Side-chain changes in a nanobody designed against a RelE/StbE family toxin

A methionine in a surface loop, with a phenylalanine close by, marks the site addressed here on the target, an addiction module toxin of the RelE/StbE family from Bacillota. The binder is a 117-residue nanobody, numbered sequentially along its chain rather than by an antibody scheme. All structures and effects on binding described here are computed, and none has been measured.

Target sequence: MKYKIRINPMAIADVQEIKTYIAEDNPEAAIQMGAVIYSKIENLADFPEMGVSLGAKINLKTDYRFLVCGAYLVFYKIEGEFVSVYRILNGARDYLTVLFSEESSEN

Starting binder sequence: EVQLVESGGGLVQPGGSLTLSCAASGFTISDALSAWYRQAPGKKRELVAYIKDGGRTLMMKSVKGRFTISRDNAKNSVYLQMNSLRAEDTAVYYCAAEDFSSMQEYWGQGTLVTVSS

Structure prediction before any mutation:
């Protein structure tokens, strides 16, 4: 079964932020990183379970899975016939706080 | 320093076999998701097979039953056994690993496999 890929607008913005950061030093590497990230996401259409279950890794109830792409983590879920990509975050960052932070940072 | 070094590529006739090896250094292969990719001339790099840190494997449909991925933790290495090779298997094969201790993805330099009648 081939899954349909959905990429959350926040994840699209995450890719743009990554590319902007890299482009400060190397514009060609920025383009290449963007292409590699999207290529890895496309593989999920055929291999949706390739990514590691986040819940198993942190012993919490969550449907998140992730792939590692370079220094970045691609967070996604399998939702029916869709693979939904939610965030793409640097692996050295406090990504658990970012990922599970409700918009409560406003207060 | 982290390295992945592929070996075992070469020229083989259709129906033949090859074993590709990927030796890891600088991290523990059993704590990683390891994969083989291939890129044929003029084509995009495609995922061939992976083996997860728990040992579970999956193969692309076109190679299922012909290729086997395996891991030897004592040698810190991943293997791709390729049997019943076909011309369409001709590609540069790359080893990659997602190391969960560093949260980094590493790539080898690639090894060429040519299947020629």
């Amino acid at each position: 079964m081939k899954y349909k890929i959905r990429i959350n607008p926040m994840a699209i913005a995450d890719v743009q932020e990554i590319k902007t950061y890299i482009a400060e030093d190397n514009p060609e590497a920025a383009i290449q990183m963007g292409a590699v990230i999207y290529s890895k996401i496309e593989n999920l259409a055929d291999f949706p379970e390739m990514g590691v279950s986040l819940g198993a890794k942190i012993n919490l109830k969550t449907d998140y899975r992730f792939l590692v792409c370079g220094a970045y983590l691609v967070f996604y879920k399998i939702e029916g016939e869709f693979v939904s990509v939610y965030r793409i975050l640097n692996g050295a960052r406090d990504y658990l706080t970012v990922l599970f932070s409700e918009e409560s940072s406003e207060n | 320093e982290v390295q992945l070094v592929e070996s075992g590529g070469g020229l083989v006739q259709p129906g033949g076999s090859l074993t590709l090896s990927c030796a890891a250094s600088g991290f523990t292969i059993s704590d990683a998701l390891s994969a083989w990719y291939r890129q044929a001339p003029g084509k995009k790099r495609e995922l061939v097979a992976y083996i997860k840190d728990g040992g579970r494997t999956l193969m692309m449909k076109s190679v299922k039953g012909r290729f086997t991925i395996s891991r030897d933790n004592a040698k810190n290495s991943v293997y791709l056994q390729m049997n019943s090779l076909r011309a369409e298997d001709t590609a540069v094969y790359y080893c990659a690993a997602e190391d969960f201790s560093s949260m980094q993805e590493y790539w080898g330099q690639g090894t060429l496999v040519t299947v020629s009648s």

In the starting model, binder residues L33, L47, Y50 and L58 gather around the target loop bearing F47 and M50. The binder's CDR3, its third variable loop, lies along target residues F66 to L73, and acidic binder side chains pair with the target's K40 and K57. Each variant is made from the running best, initially the starting design, and is compared with it.

The first variant combines L33I in CDR1 with D53E in CDR2, and the prediction is that it probably binds much less tightly. Beforehand, binder L33 rests against target M50 and binder D53 forms a salt bridge with target K57; afterwards, the binder cannot be placed reliably. Both changes keep the chemistry and alter the shape, which suggests a close fit at one site or both. Neither is kept.

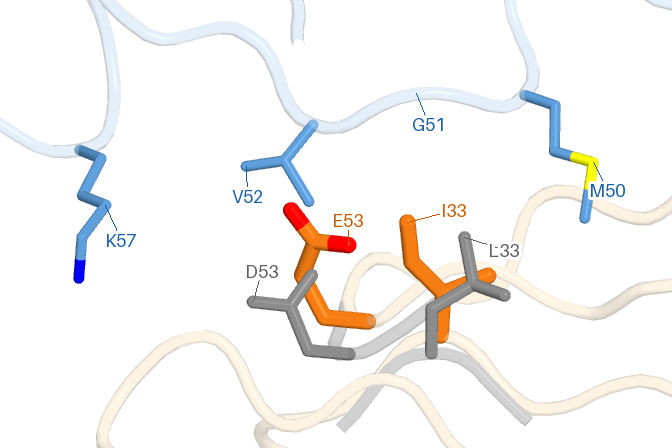
L33I and D53E near target M50, G51, V52 and K57, with old side chains in gray, new ones in orange and target residues in blue. Each close-up shows one of several predicted models, with close polar atoms joined by dashes; a bond that most other predictions lack is treated as absent in the text.

Per the calculations, R56S in the binder's CDR2 appears to boost binding greatly. Neither the arginine nor the serine holds a lasting contact with the target, so contacts do not explain the gain. One possibility is that less positive charge suits a loop that approaches target K57 and R65. This variant becomes the running best.

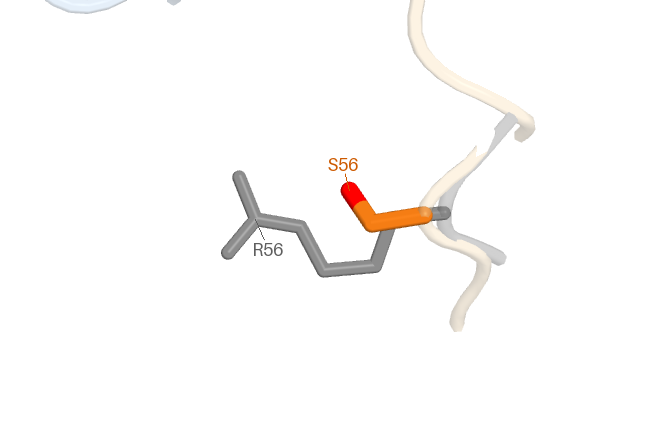
R56S in the binder, with no target residue near enough to be drawn.

Y50H in the binder's CDR2 is expected to lower affinity for the target sharply. The tyrosine lies against target F47 and M50, whereas the histidine variant has no dependable bound model. A smaller, more polar ring presumably covers this nonpolar patch poorly. The tyrosine stays.

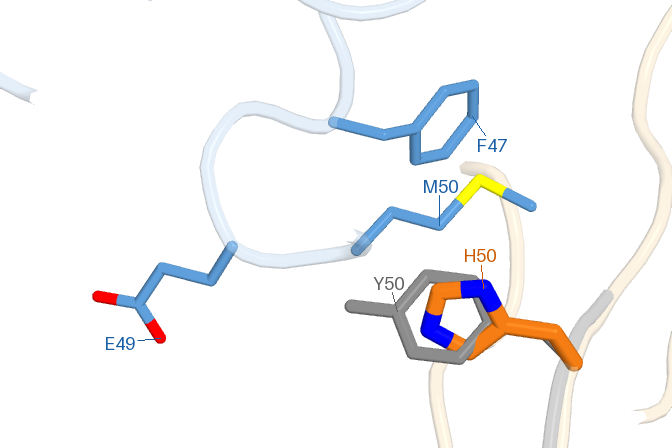
Y50H, laid onto the earlier design's pose, with target F47, E49 and M50.

Probably, L58V in CDR2 together with S102R in CDR3 leaves the modelled binder holding the target more tightly. Valine keeps the contact that leucine makes with target F47, and binder position 102 has no stable partner before or after. Nearby, binder Q104 gains a hydrogen bond to the backbone of target G70. That bond may contribute, but neither change can be credited alone. Both enter the running best.

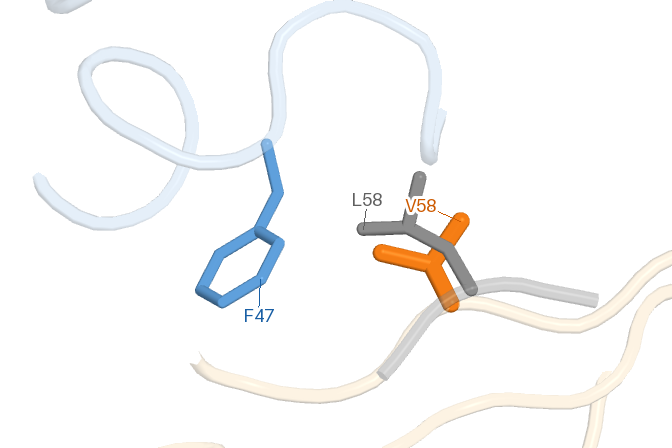
The binder's L58V change beside target F47.

In the predictions, F100L in the binder's CDR3 appears to compromise binding. Phenylalanine spans target V52, K57, F66 and V68, while leucine reaches only V52 and F66. The salt bridge between binder D53 and target K57 also disappears, so the broad ring may both fill this surface and steady the lysine. The change is dropped.

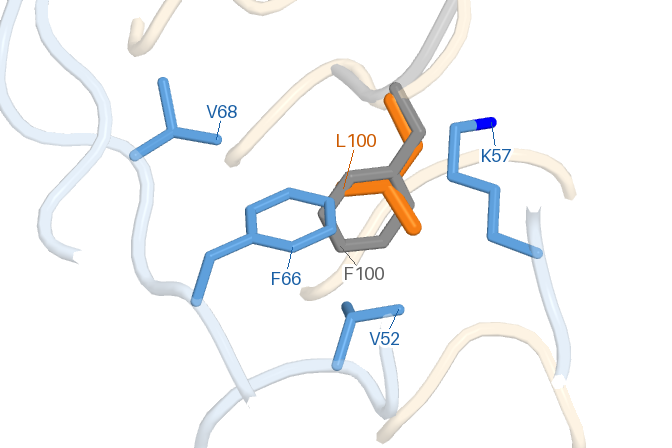
F100L among target V52, K57, F66 and V68.

V58G in CDR2 with M103A in CDR3 is expected to reduce the binder's affinity. Glycine only grazes target F47, and alanine touches target G91 in place of the methionine's partners, F66 and L73. Binder L47 picks up a contact with target N43, but binder Q104 loses its hydrogen bond to target G70. Lost nonpolar surface at either changed position could account for the result, and the pair is set aside.

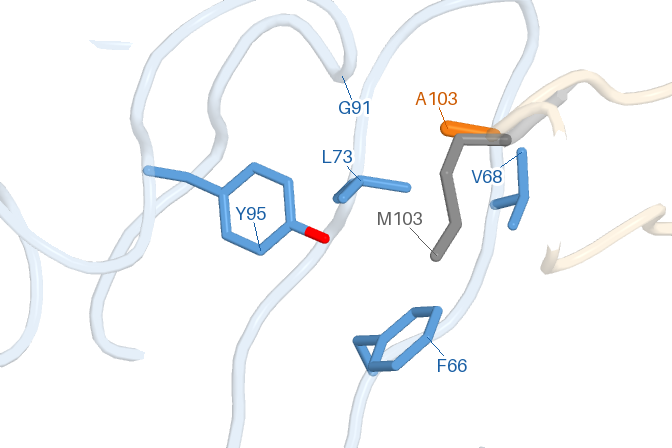
M103A with target F66, V68, L73, G91 and Y95.

K52M in CDR2 probably leaves the binder far more weakly attached, according to the prediction. The lysine donates a hydrogen bond to the backbone of target E49 and leans on target M50, although it sits near the like charge of target R65. Methionine removes that repulsion along with the donor group, and no convincing complex results. The hydrogen bond seems to be worth more than the repulsion costs, and the lysine remains.

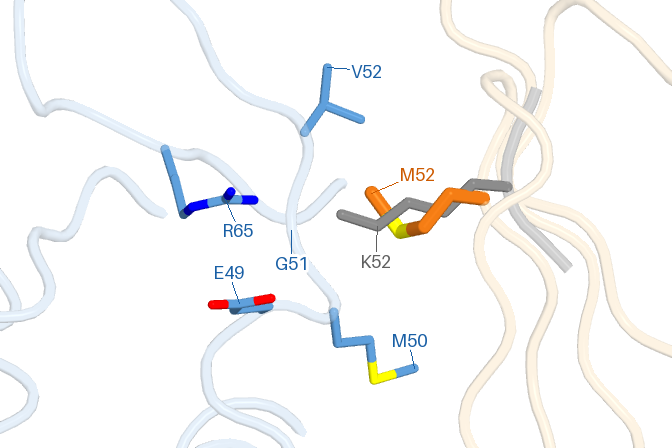
K52M beside target E49, M50, G51, V52 and R65.

Per the computed run, E105V in the binder's CDR3 appears to impair binding severely. The glutamate forms a salt bridge with target K40, lies along target V68, C69 and G70, and hydrogen bonds to the G70 backbone, partly through its own main chain. With valine the binder's placement becomes uncertain. A short, branched hydrocarbon cannot pair with lysine and may also disturb the backbone pairing, and it is not adopted.

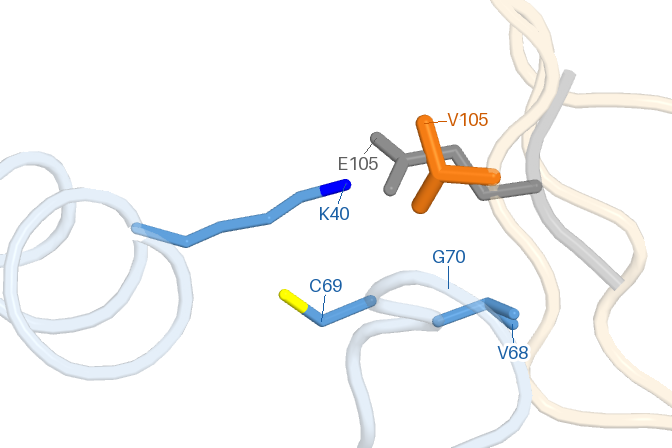
E105V, superposed on the earlier design's pose, with target K40, V68, C69 and G70.

D53Q and M59W, both in the binder's CDR2, are together expected to lower affinity. The aspartate's salt bridge with target K57 gives way to a glancing contact between glutamine and target V52. At binder position 59, tryptophan merely brushes target F47, as methionine does. The lost charge pair is the likelier cause, though this variant does not isolate it. The running best is unchanged.

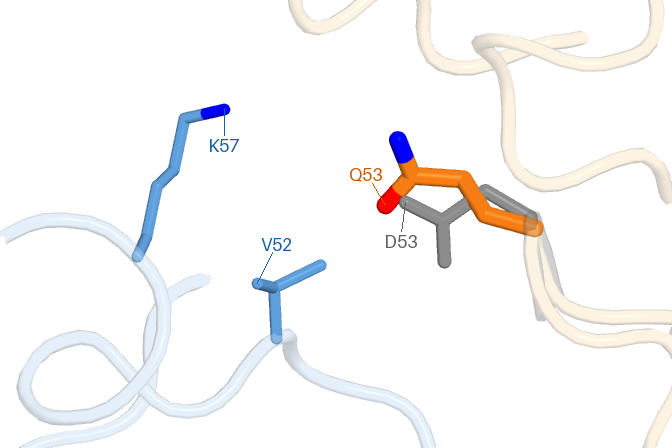
D53Q near target V52 and K57.

Probably, L33D in CDR1 leaves the binder with a much looser predicted hold on the target. Leucine sits against target M50, and with aspartate the model finds no trustworthy arrangement. A carboxylate is costly to remove from water and gets little in return from a methionine side chain. The earlier variant containing L33I hints that shape could matter too, although it also carries D53E. Leucine is retained.

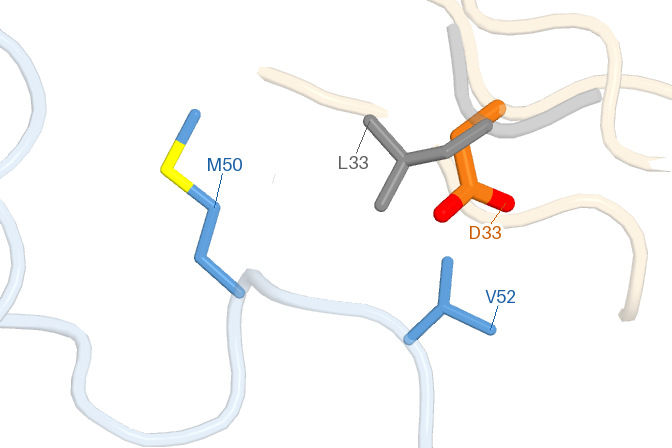
L33D beside target M50 and V52.

By the calculations, Y50V in CDR2 with M103V in CDR3 appears to weaken binding greatly. In the running best, binder Y50 covers target F47 and M50 and hydrogen bonds to the M50 backbone, while binder M103 reaches target F66 and L73. The variant has no well-defined bound position. Valine is plausibly too short for either role, but the two effects cannot be separated, and both changes are discarded.

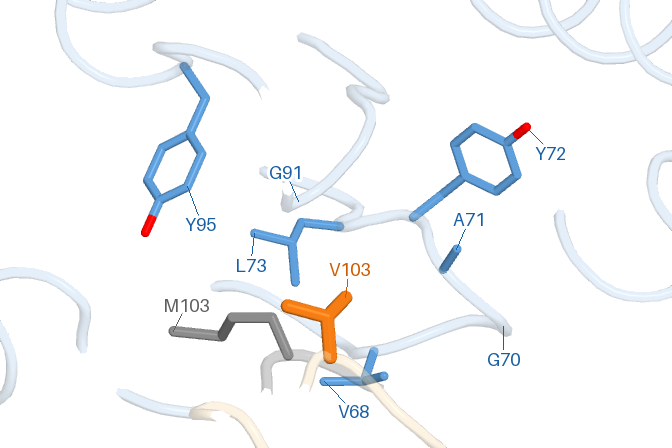
M103V with target V68, G70, A71, Y72, L73, G91 and Y95.

E105Q in the binder's CDR3 is expected to cause a large drop in affinity. Glutamine nearly matches glutamate in size and could in principle keep the hydrogen bonds to target G70, but it cannot form the salt bridge with target K40, and the complex is no longer modelled reliably. Taken with E105V, this points to the negative charge as the important feature. The glutamate stays.

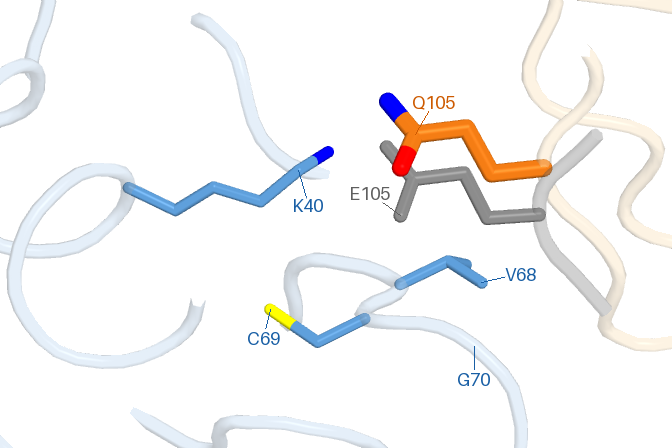
E105Q near target K40, V68, C69 and G70.

In the model, Q104A in CDR3 probably leaves the binder gripping the target far less tightly. Glutamine hydrogen bonds to the backbone of target G70 and rests on A71, whereas alanine only skims target V68 and G70. A new contact between binder M60 and target F47 does not appear to compensate. The long polar side chain may help fasten CDR3 to this target loop, and it is kept.

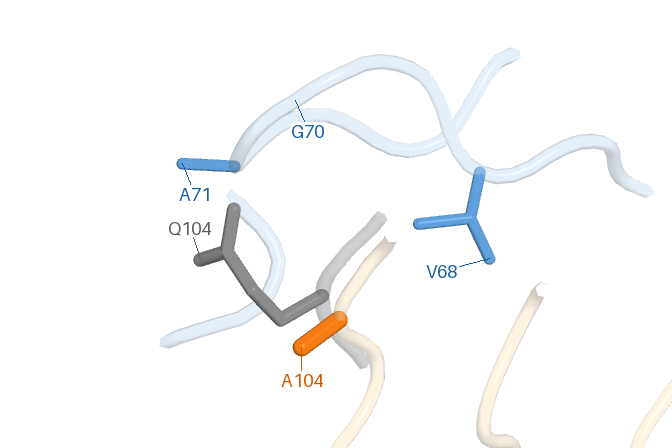
Q104A beside target V68, G70 and A71.

Per the predictions, M103G in the binder's CDR3 appears to compromise binding heavily. Methionine lies against target F66 and L73, and without it the binder takes up no clear position. The earlier variant containing M103A fares less badly, so glycine may add a cost in loop flexibility to the loss of packing. The change is not carried forward.

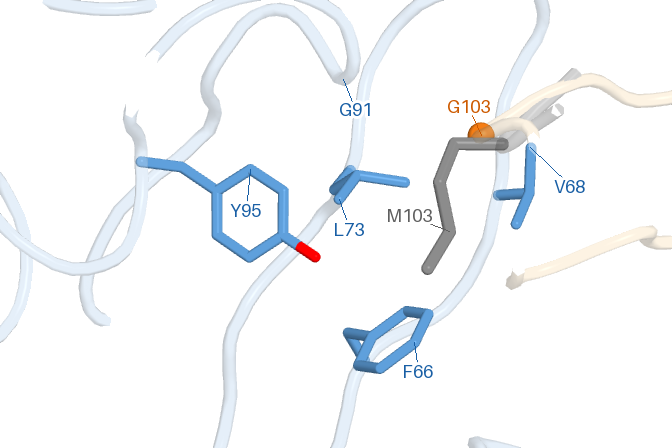
M103G with target F66, V68, L73, G91 and Y95.

S34M in the binder's CDR1 is expected to raise affinity for the target. Neither side chain engages the target consistently, leaving the gain unexplained by contacts. Methionine might improve packing within the nanobody and so support neighbours such as binder L33, but that is conjecture. The change joins the running best.

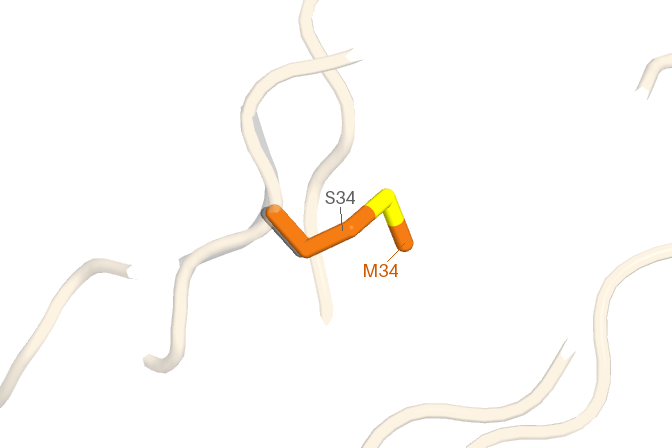
S34M in the binder, with no target residue close enough to be shown.

Probably, E98Y in CDR3 makes the binder's computed attachment much weaker. The glutamate forms a salt bridge with target K40 and both touches target V68 and hydrogen bonds to its backbone. Tyrosine yields no credible complex. Its hydroxyl can form hydrogen bonds, but the bulky neutral ring presumably cannot stand in for a carboxylate here, and it is rejected.

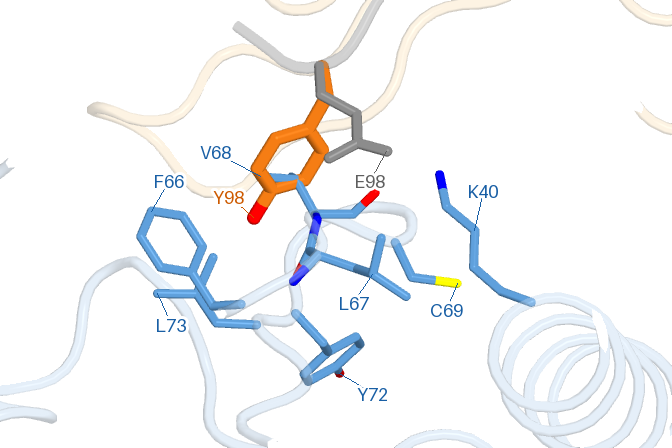
E98Y, laid onto the earlier design's pose, with target residues including K40, F66, L67 and V68.

As computed, E98F with Q104P, both in the binder's CDR3, appears to undermine binding severely. The changes remove the acid that pairs with target K40 and the amide that bonds to target G70, and the binder's position is left unresolved. Proline also restricts the backbone, so either change could be responsible. Neither is taken up.

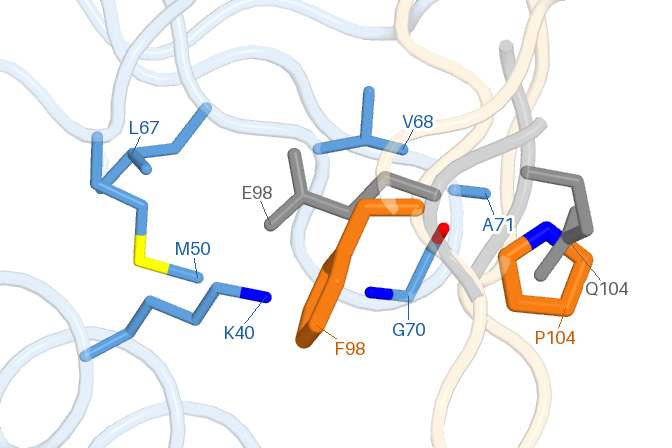
E98F and Q104P, superposed on the earlier design's pose, with target K40, M50, L67, V68, G70 and A71.

E98F alone in the binder is expected to lower affinity steeply. Phenylalanine offers neither the charge for target K40 nor a side-chain hydrogen bond for the backbone of target V68, and again no reliable complex emerges. This change therefore suffices for a large predicted loss without Q104P. Because both replacements tried here are aromatic, lost charge cannot be told apart from added bulk. The glutamate is retained.

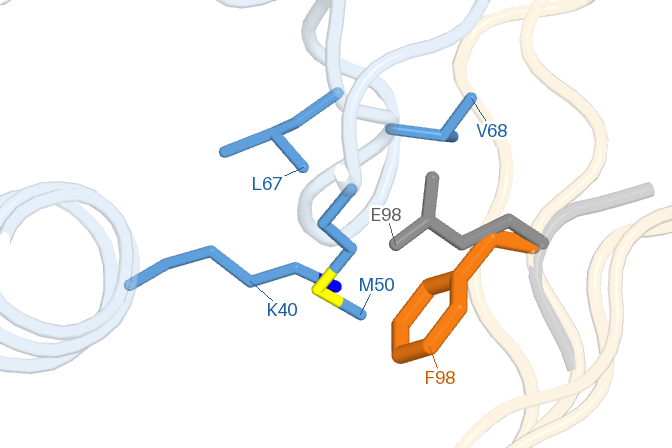
E98F, laid onto the earlier design's pose, with target K40, M50, L67 and V68.

Q104N in CDR3 probably leaves the binder binding less tightly, by the same modelling. Asparagine keeps the amide but is one methylene shorter, and it makes only faint contact with target V68, G70 and A71, without the hydrogen bond to G70. The loss is smaller than with alanine, yet both results suggest that this position needs glutamine's reach. The running best stands.

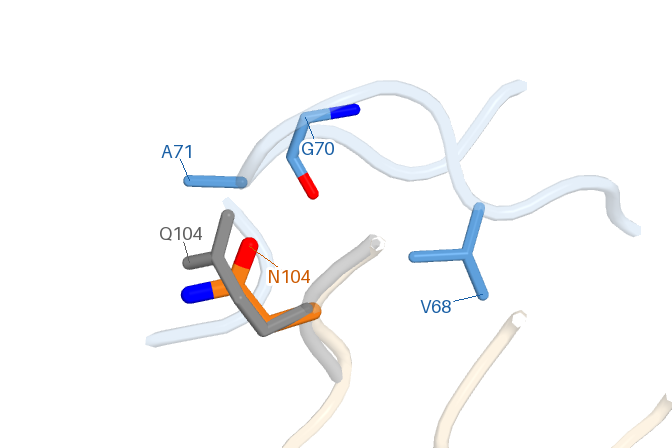
Q104N beside target V68, G70 and A71.

The best design overall carries S34M, R56S, L58V and S102R. It is predicted to bind far better than the starting design, and its interface is modelled with confidence.

Final binder sequence: EVQLVESGGGLVQPGGSLTLSCAASGFTISDALMAWYRQAPGKKRELVAYIKDGGSTVMMKSVKGRFTISRDNAKNSVYLQMNSLRAEDTAVYYCAAEDFSRMQEYWGQGTLVTVSS

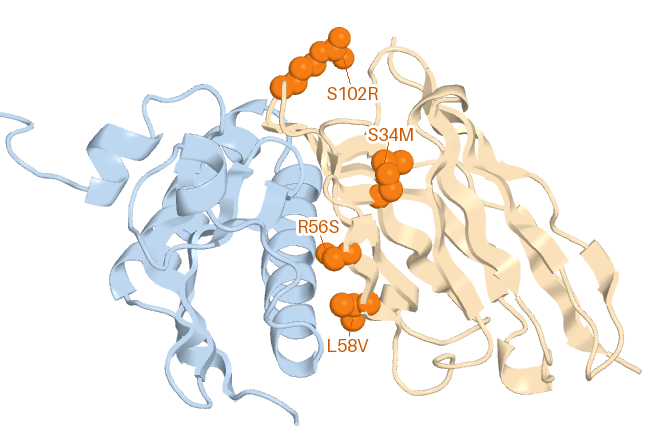
The whole final complex, with the target in pale blue, the binder in pale orange and the side chains that differ from the start as orange spheres.

The predictions favor a binder that meets this target's lysines with acids. Glutamates at binder positions 98 and 105 share target K40 and bond to the target backbone at V68 and G70, respectively. Binder D53 pairs with target K57, though its importance is inferred only from combined changes. The final model also shows salt bridges from binder D31 to target K57 and from binder framework residue K44 to target E42, neither tested by a change. Exposed target backbone appears to call for long hydrogen-bond donors, with binder K52 reaching target E49 and binder Q104 reaching target G70.

The nonpolar surfaces are best served, in these models, by side chains large enough to cover them. Around target F47 and M50, that means tyrosine at binder position 50, supported by leucines at 33 and 47, with valine sufficient at 58. Across target V52, F66, V68 and L73, it means phenylalanine at binder position 100 and methionine at 103. The predictions disfavor neutralizing the paired charges, shortening the donors, shrinking binder residues 50, 100 or 103, or placing an acid at binder position 33, and even conservative changes at the interface can be costly. They favor keeping these contact residues intact and seeking gains beside them, as with serine at binder position 56 and methionine at 34.